Side-chain replacements in a minibinder against a viral peptidase

The target was a peptidase from a viral metagenome, possibly a single domain of it: MTIYEELKYLRDRGYFALVKNEDDEVKIFSTETSDGNVRSSDWCVSEKKALDSLGCTSYSKSEIDEYSKKNNWQIVRPIHVTEILPGRGFKEGEKVKILPNAKEEREKVGIYWTDEKEQMAKDGYGYFVSYFGSNFCIQNKDKTDYWSFPPTAIAPILERKTKEVTLEEALELLKKEYGEDVTITFKGERI

The starting binder, which served as the first working design, was: GIKLDKKEQEIYDAFKEFVKKNVGDRKVEDDDLLAFLKEKKIDVVEFVKTFAYFVSFDYIDNR

Here is the predicted structure of the unmutated complex.
């Protein structure tokens, strides 16, 4: 499997990729353009610096195939897209809580407040659309409008049902989320 | 440099229009941009995808 094919396999599953070259520089490959090119960071000395230049350039399939062989590129690790985006890792369409202090939290970063944002705060919930800068774009309960809220105004709605699972069941769930190469490491604690 | 395909270029051109319309002393907020995207019928998710992987949202705060 070529590096290009591995990158595509990861992208299709919600993962970017940290790649290392022969000089121990790293690059993050991310999304694909509509023309089929793959966006990436610069080559950097660290993952943190690569994040700072995320998407600054792109490569065609043929460039990836050629350069990966010539410079001995290696995928160091997958990067789940939620590790890159700020916030709590909400999914598109996920119901979220809008906290009662949402207006006060917005006033710390701006002054934009509409009647619909006031109604959304009174409703106490909305639906996650996307990250939008340092804030979250949240859709109203009727799904007819959307506005920005700071992360400090938004919380998950946790309707967690406690369920005992075997180690095998837990691994199956993780494999569905992260692929067949998942391993579970215990931190040296008996239960 | 950022390389944009046709769709990304159209979204980027809309963003440049937004910036020109909002040149002034008032600092633009993200909700001003959201209102503009609604007016232009540009999908927020597609807009964010166009910019999330090229630059930080510092483009929104360029006066």
């Amino acid at each position: 499997m070529t590096i290009y094919e591995e990158l595509k396999y990861l992208r299709d599953r919600g993962y970017f990729a940290l790649v290392k070259n022969e000089d121990d520089e790293v690059k993050i490959f991310s999304t694909e353009t509509s023309d089929g090119n793959v966006r990436s960071s610069d080559w950097c000395v660290s993952e943190k610096k690569a994040l700072d230049s995320l998407g600054c350039t792109s490569y065609s399939k043929s460039e990836i195939d050629e350069y990966s062989k010539k410079n001995n590129w290696q995928i160091v690790r997958p990067i789940h897209v939620t590790e890159i985006l700020p916030g709590r890792g909400f999914k598109e369409g996920e119901k979220v809580k809008i906290l009662p202090n949402a207006k006060e939290e917005r006033e710390k970063v701006g002054i934009y407040w509409t009647d619909e944002k006031e109604q959304m705060a009174k409703d106490g919930y909305g639906y996650f659309v996307s990250y939008f800068g340092s804030n979250f774009c949240i859709q109203n309960k009727d799904k007819t409008d959307y506005w920005s809220f700071p992360p400090t105004a938004i919380a998950p709605i946790l309707e967690r049902k406690t369920k005992e699972v075997t180690l095998e069941e837990a691994l199956e769930l993780l494999k569905k989320e992260y692929g067949e190469d998942v391993t579970i490491t215990f931190k040296g604690e008996r239960i | 440099g950022i390389k944009l395909d046709k769709k990304e270029q159209e979204i980027y051109d809309a963003f440049k229009e937004f910036v020109k319309k909002n040149v002034g002393d008032r600092k633009v907020e993200d909700d001003d941009l959201l209102a503009f995207l609604k007016e232009k019928k540009i999908d927020v998710v597609e807009f964010v995808k166009t910019f999330a992987y090229f630059v930080s949202f510092d483009y929104i705060d360029n006066r």

All structures and binding effects described here were predicted by computer, and none was measured.

1. Replacing binder Glu29 with Thr, Glu39 with Ala and Phe54 with Tyr was predicted to be detrimental to binding. Glu29, in the loop before helix 2, had formed a salt bridge with target Arg106, lain against Gly110, Ile111 and Tyr112, and hydrogen-bonded to the backbone of the last two. The other two residues had no steady contacts. The mutant could not be placed reliably on the target and was set aside. Loss of the glutamate was a plausible cause, although the three replacements were not separated.

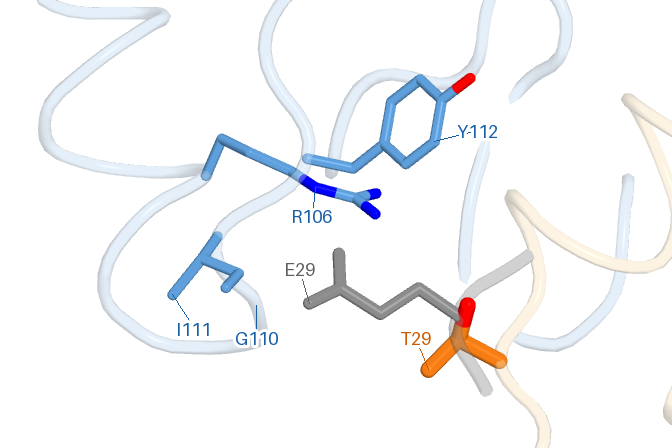
Binder Glu29 to Thr beside target Arg106, Gly110, Ile111 and Tyr112, with the old side chain gray, the new one orange and the target's residues blue. The close-ups each come from a single predicted structure, whose polar contacts are dashed; the description keeps to bonds found in a majority of the models.

2. Glu29 to Ser, made alone, was expected to weaken binding. Again no dependable model of the complex emerged. Serine can form hydrogen bonds, but it is short and uncharged, so it probably could not both pair with target Arg106 and reach the loop backbone. Glu29 was retained.

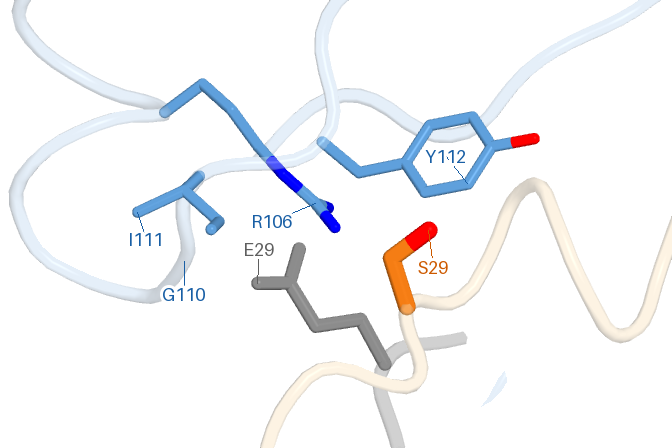
Binder Glu29 to Ser, with target Arg106, Gly110, Ile111 and Tyr112.

3. Leu33 to Phe loosened the binder's predicted hold on the target. Leu33, in helix 2, was one of several nonpolar binder residues gathered around target Phe132. The mutant's position on the target was uncertain, and the leucine stayed. A rigid ring may have been too bulky for this shared space, even though it preserved the hydrophobic character.

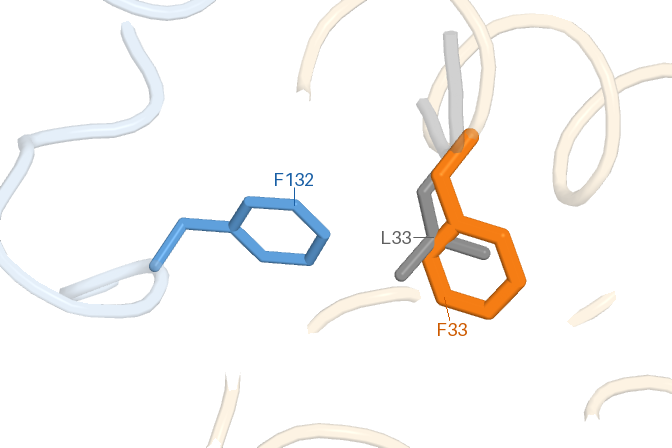
Binder Leu33 to Phe, with target Phe132.

4. Val55 to Ile gave a binder predicted to be about as good as the working design. Val55, in helix 4, had no lasting contact with the target, and the slightly longer isoleucine only grazed target Gly133. So marginal a contact would be expected to bury little surface. The replacement was not carried forward.

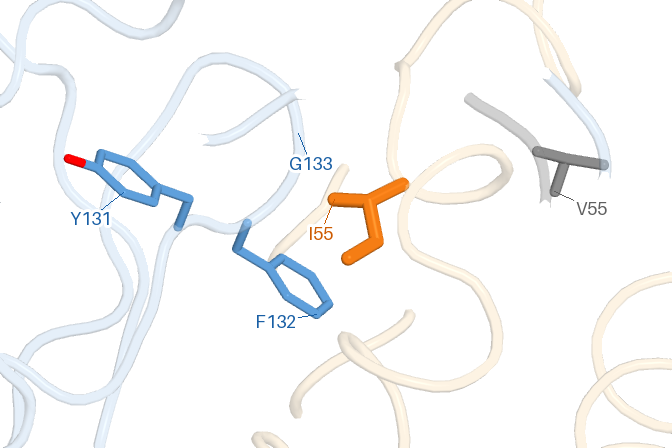
Binder Val55 to Ile, with target Tyr131, Phe132 and Gly133.

5. Asp30 to Ile, Leu34 to Tyr and Phe54 to Glu were evaluated together and greatly hurt predicted binding. In helix 2, Asp30 had paired with target Arg106, hydrogen-bonded to Asn135 and Ser148, and rested on Phe132. Leu34 had nestled among target Phe132, Cys137, Tyr146, Trp147 and Ser148, while Phe54 had no steady partner. Isoleucine cannot supply the aspartate's polar bonds, and tyrosine needs more room than leucine, so either might have contributed. The mutant had no reliable binding mode and was dropped.

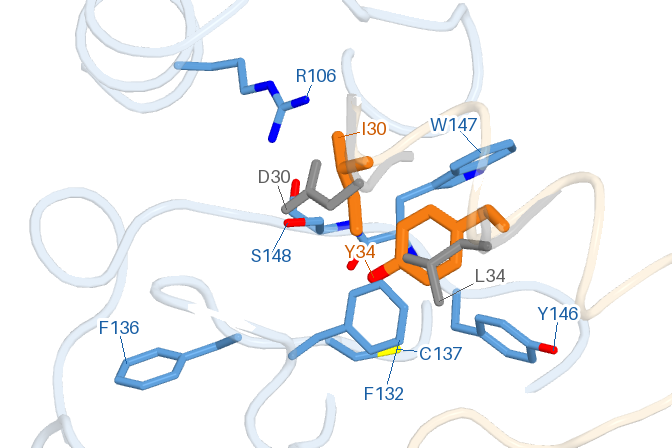
Binder Leu34 to Tyr and Asp30 to Ile, with target Arg106, Phe132, Cys137, Tyr146, Trp147 and Ser148.

6. Introducing Asp31 to Ser sharply lowered the predicted affinity. From helix 2, Asp31 had made salt bridges with both target Arg106 and Lys117, accepted a hydrogen bond from the backbone of Ser148, and packed against Tyr112, Trp147 and Ser148. The mutant could not be modelled convincingly in place and was rejected. A neutral hydroxyl was presumably a poor substitute for a carboxylate serving two positive charges.

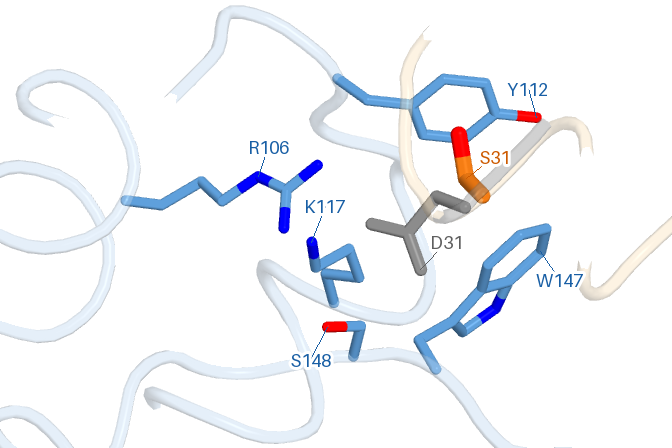
Binder Asp31 to Ser, with target Arg106, Tyr112, Lys117, Trp147 and Ser148.

7. Asp31 to Gln, with Ala35 to Gly and Phe54 to Tyr, was likely to be highly detrimental to binding relative to the working design. Glutamine remained polar but lacked the charge that had engaged target Arg106 and Lys117. Glycine removed the methyl group that had touched target Trp147, and it also tends to destabilize helices. With no trustworthy complex to inspect, the loss could not be apportioned, and none of the three was kept.

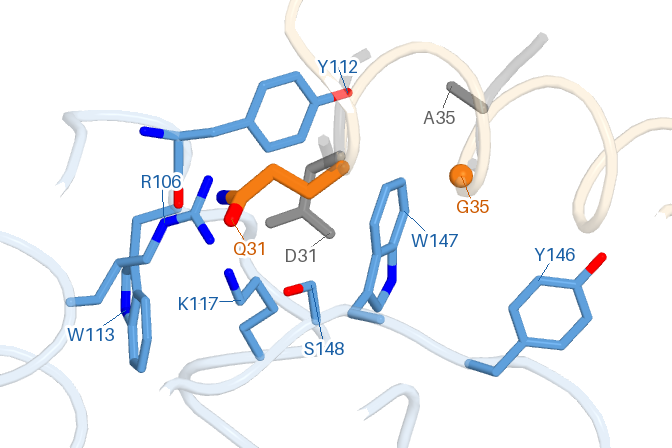
Binder Asp31 to Gln and Ala35 to Gly, with target Arg106, Tyr112, Lys117, Trp147 and Ser148.

8. The expectation for Asp31 to Met was much weaker binding. Methionine might in principle pack against target Tyr112 and Trp147, but it offers no charge to Arg106 or Lys117, and the mutant found no well-defined placement. Small, polar and hydrophobic substitutes had now all fared badly here, which suggested that the negative charge mattered. Asp31 remained.

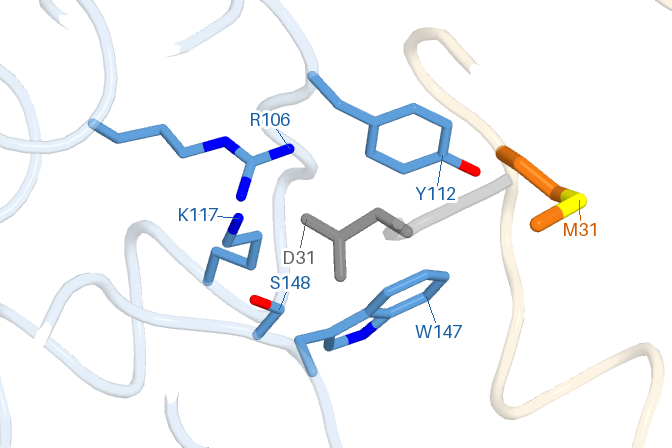
Binder Asp31 to Met, with target Arg106, Tyr112, Lys117, Trp147 and Ser148.

9. Gly1 to Thr, Asp32 to Ile and Lys38 to Asn left the modelled hold on the target far looser. Gly1 had no steady contact, and Asp32 had leaned on target Tyr112. Lys38, further along helix 2, had formed a salt bridge with target Asp145, hydrogen-bonded to the Tyr146 backbone and lain along Tyr146 and Trp147. Asparagine has neither that reach nor that charge, though the branched isoleucine could also have disturbed the helix. The bound arrangement became doubtful, and the mutant was discarded.

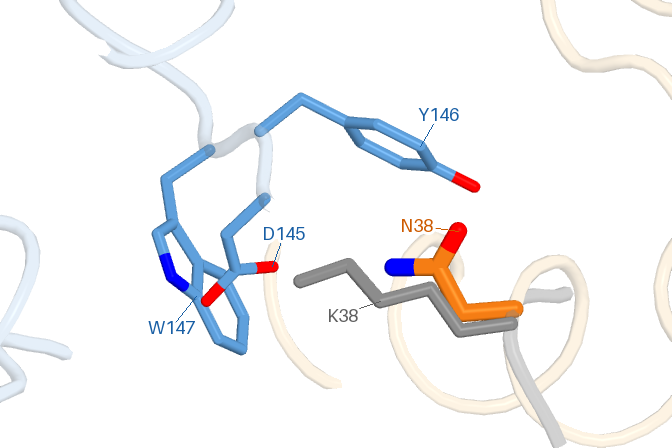
Binder Lys38 to Asn, with target Asp145, Tyr146 and Trp147.

10. Glu29 to His made for a weaker binder in the prediction. Histidine is larger than serine or threonine and can hydrogen-bond, yet this mutant likewise lacked a reliable position on the target. None of the three substitutes carried a negative charge, consistent with a need for an acidic group facing target Arg106. The working design was unchanged.

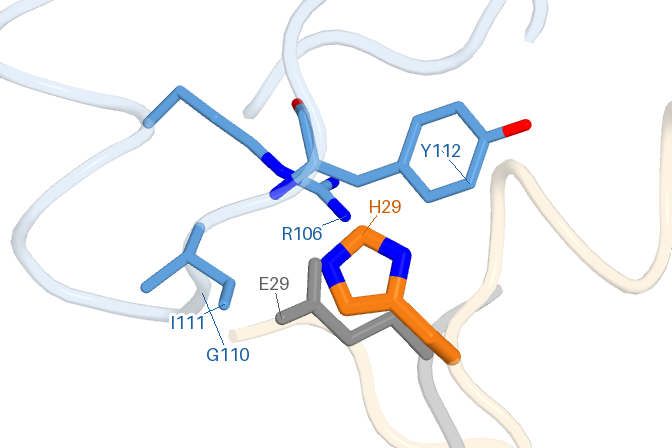
Binder Glu29 to His, with target Arg106, Gly110, Ile111 and Tyr112.

11. Binding was computed for Ala35 to Gly, Ile42 to Met and Val45 to Ala, which together hurt it severely. Ala35 had sat against target Trp147. Ile42, in the following loop, had only brushed target Tyr146, and Val45, in helix 3, had skimmed Glu92, Val129 and Ser130. These modest contacts did not readily explain so large a loss, and no dependable complex was obtained. Weakening of helix 2 by glycine was one possibility, but it was never tested alone. The mutant was abandoned.

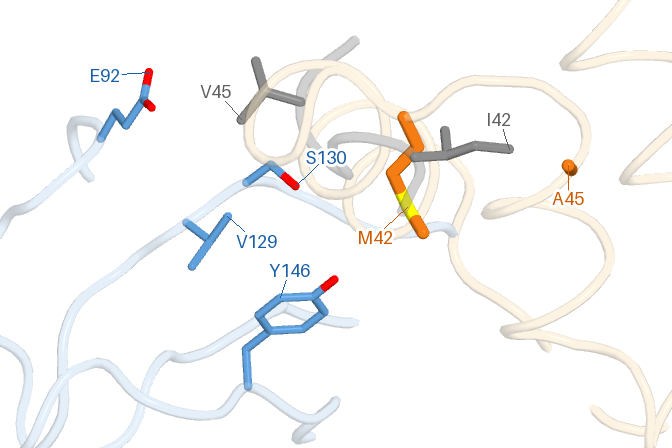
Binder Val45 to Ala and Ile42 to Met, with target Glu92, Val129, Ser130 and Tyr146.

12. Introducing Val28 to Ala into the binder raised its predicted affinity. Neither side chain at this loop position made a steady contact with the target. The binder nevertheless shifted, and its Asp58 gained a hydrogen bond to target Tyr9. The effect was therefore probably indirect, perhaps because the smaller residue let the loop next to binder Glu29 settle differently. This mutant became the working design.

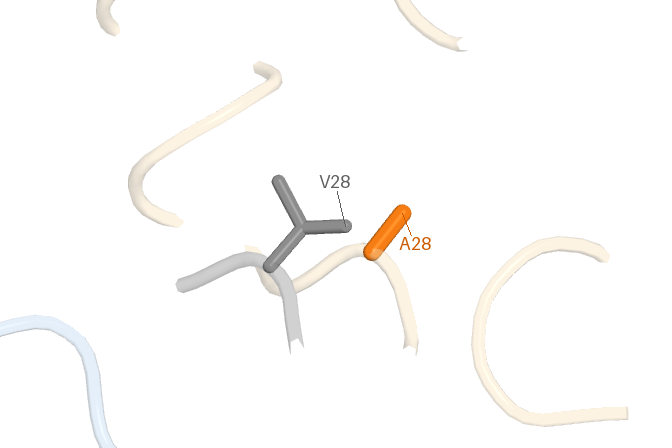
Binder Val28 to Ala, with no target residue near enough to be drawn.

13. Lys3 to Pro, Val45 to Leu and Phe51 to Asn were together predicted to be highly beneficial for binding. Where Val45 had hardly reached target Glu92 and Val129, the longer leucine packed against both. Positions 3 and 51 had no steady target contact before or after. The binder moved again, and its Tyr53, in helix 4, gained a hydrogen bond to the backbone of target Gly133. Better packing and the new seating were both plausible contributors, but no single replacement could be credited. All three joined Ala28 in the working design.

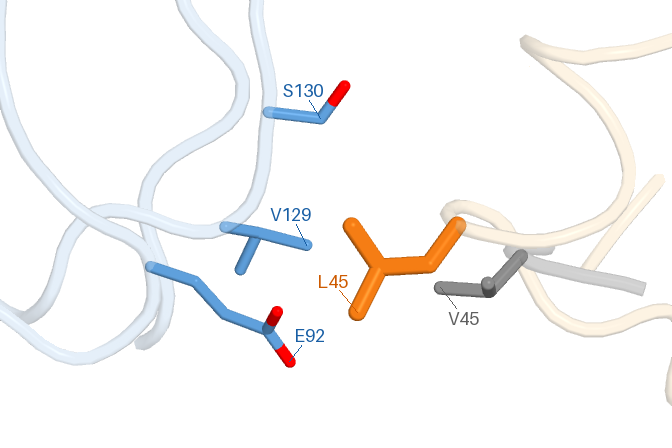
Binder Val45 to Leu, with target Glu92, Val129 and Ser130.

14. Leu34 to Phe, Lys38 to Phe and Phe57 to Tyr were expected to weaken binding greatly. The first put a ring into the leucine's site between target Phe132 and Trp147. The second removed the amino group that had bonded to target Asp145 and the Tyr146 backbone. The third added a hydroxyl to a helix 4 ring that had rested on target Phe132 and Gly133. Any of these might have spoiled the fit, and the mutant, which could not be positioned with confidence, was not pursued.

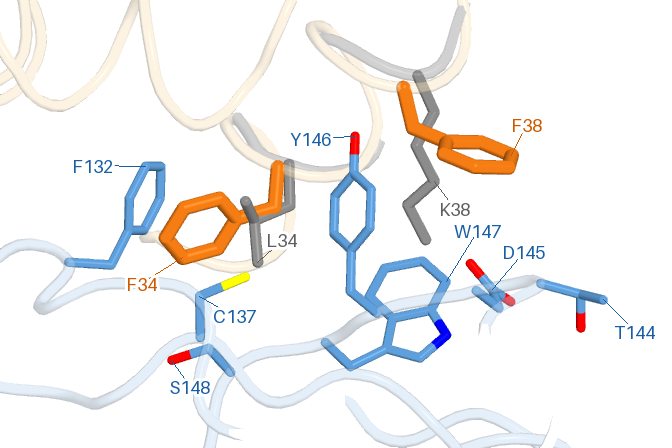
Binder Leu34 to Phe and Lys38 to Phe, with target Phe132, Cys137, Asp145, Tyr146 and Trp147.

15. Val44 to Ile, Leu45 to Arg and Phe54 to Tyr left the predicted hold looser than that of the working design. In helix 3, Ile44 kept the valine's contacts with target Val129, Phe132 and Tyr146 and added Cys137. Arg45 still packed against target Glu92 and Val129 and gained a salt bridge with Glu92. Position 54 lost a faint contact with target Arg13, and the binder shifted. The contacts did not account for the decline, although a new salt bridge may fail to repay the cost of stripping water from its charges. The mutant was not adopted.

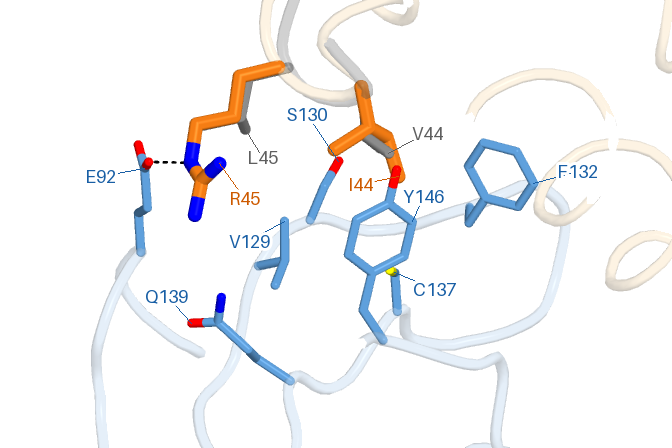
Binder Val44 to Ile and Leu45 to Arg, with target Glu92, Val129, Phe132, Cys137 and Tyr146.

16. Leu34 to Tyr, on its own, produced a much weaker predicted binder. No reliable complex was found, so this replacement sufficed to disrupt the model without its companions from mutant 5. Both tyrosine and phenylalanine had appeared only in poor mutants, suggesting that the site lined by target Phe132, Cys137, Tyr146, Trp147 and Ser148 was too tight for a ring. Leu34 was kept.

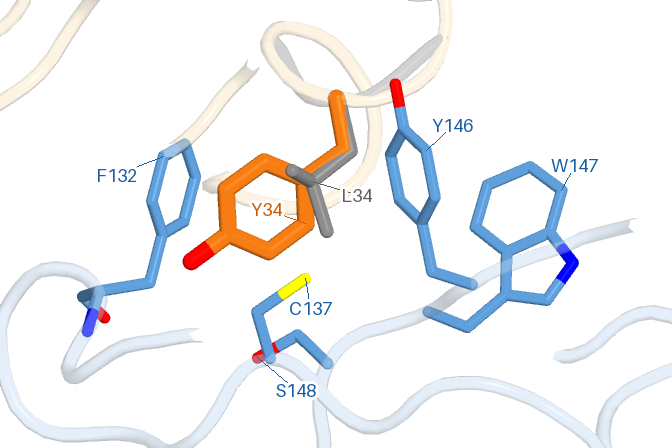
Binder Leu34 to Tyr, with target Phe132, Cys137, Tyr146, Trp147 and Ser148.

17. Leu45 to Phe, Lys49 to Glu and Tyr53 to Lys were assessed together and badly hurt computed binding. Phe45 still touched target Glu92 but lost Val129, while position 49 remained without a steady partner. Lys53 gave up the tyrosine's packing on target Phe132 and its hydrogen bond to Gly133, and merely grazed Asp12. As the binder shifted, its Phe57 also left Phe132 and Gly133. The loss of both helix 4 rings from that surface was a likely explanation, though not an isolated one. None of the replacements was retained.

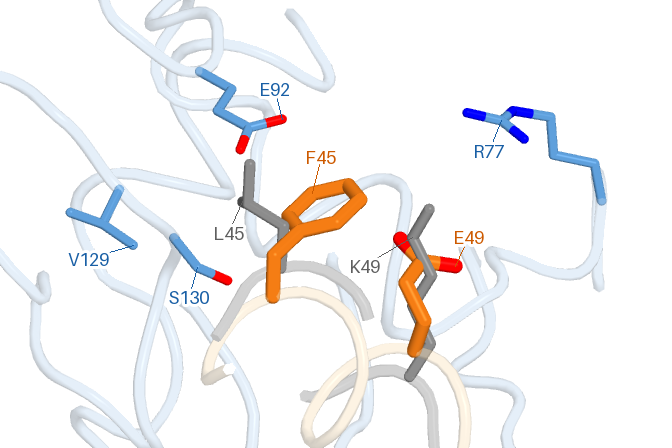
Binder Leu45 to Phe and Lys49 to Glu, with target Arg77, Glu92, Val129 and Ser130.

18. Introducing Gly1 to Arg kept the predicted affinity about the same. Neither residue at the binder's N-terminus made a steady contact with the target, so the added charge apparently had nothing to contribute. The working design stood.

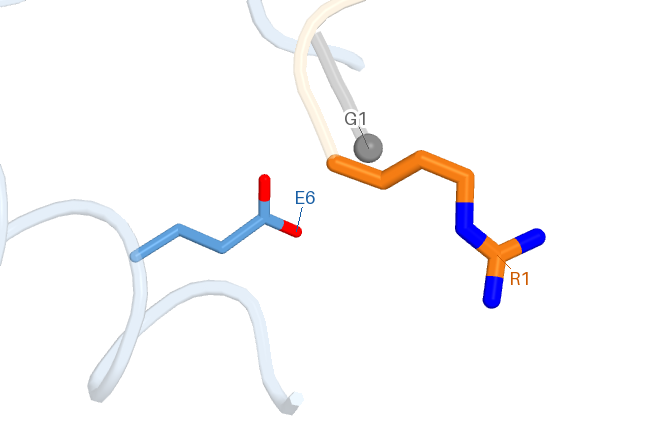
Binder Gly1 to Arg, with target Glu6.

The best design overall was mutant 13, which carried Lys3 to Pro, Val28 to Ala, Val45 to Leu and Phe51 to Asn. Its interface was modelled with confidence, and it was predicted to bind far better than the starting design.

Its sequence was: GIPLDKKEQEIYDAFKEFVKKNVGDRKAEDDDLLAFLKEKKIDVLEFVKTNAYFVSFDYIDNR

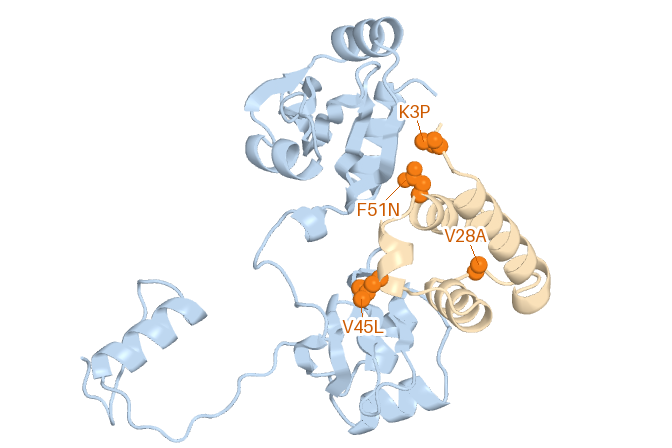
The whole final complex, with the target pale blue, the binder pale orange and the side chains that differ from the start as orange spheres.

The predictions favored an acidic cluster at binder positions 29 to 31, facing target Arg106 and Lys117. Single replacements supported Glu29 and especially Asp31. Asp30, and Lys38 opposite target Asp145, also made salt bridges and hydrogen bonds, but were changed only alongside other residues.

The predictions also favored a closely fitted nonpolar surface around target Phe132, supplied by binder Leu33, Leu34, Leu37, Val44, Phe47, Val48, Tyr53 and Phe57. Leucine was preferred at 33 and 34. The best design also had Ala35 against target Trp147, Leu45 reaching Val129 and Tyr53 bonded to the Gly133 backbone. The changes to avoid were neutral residues at 29 or 31, rings at 33 or 34 and, less certainly, glycine at 35 or loss of Lys38 or Tyr53. Added contacts did not guarantee better predicted binding, whereas a smaller residue at position 28, outside the interface, improved it.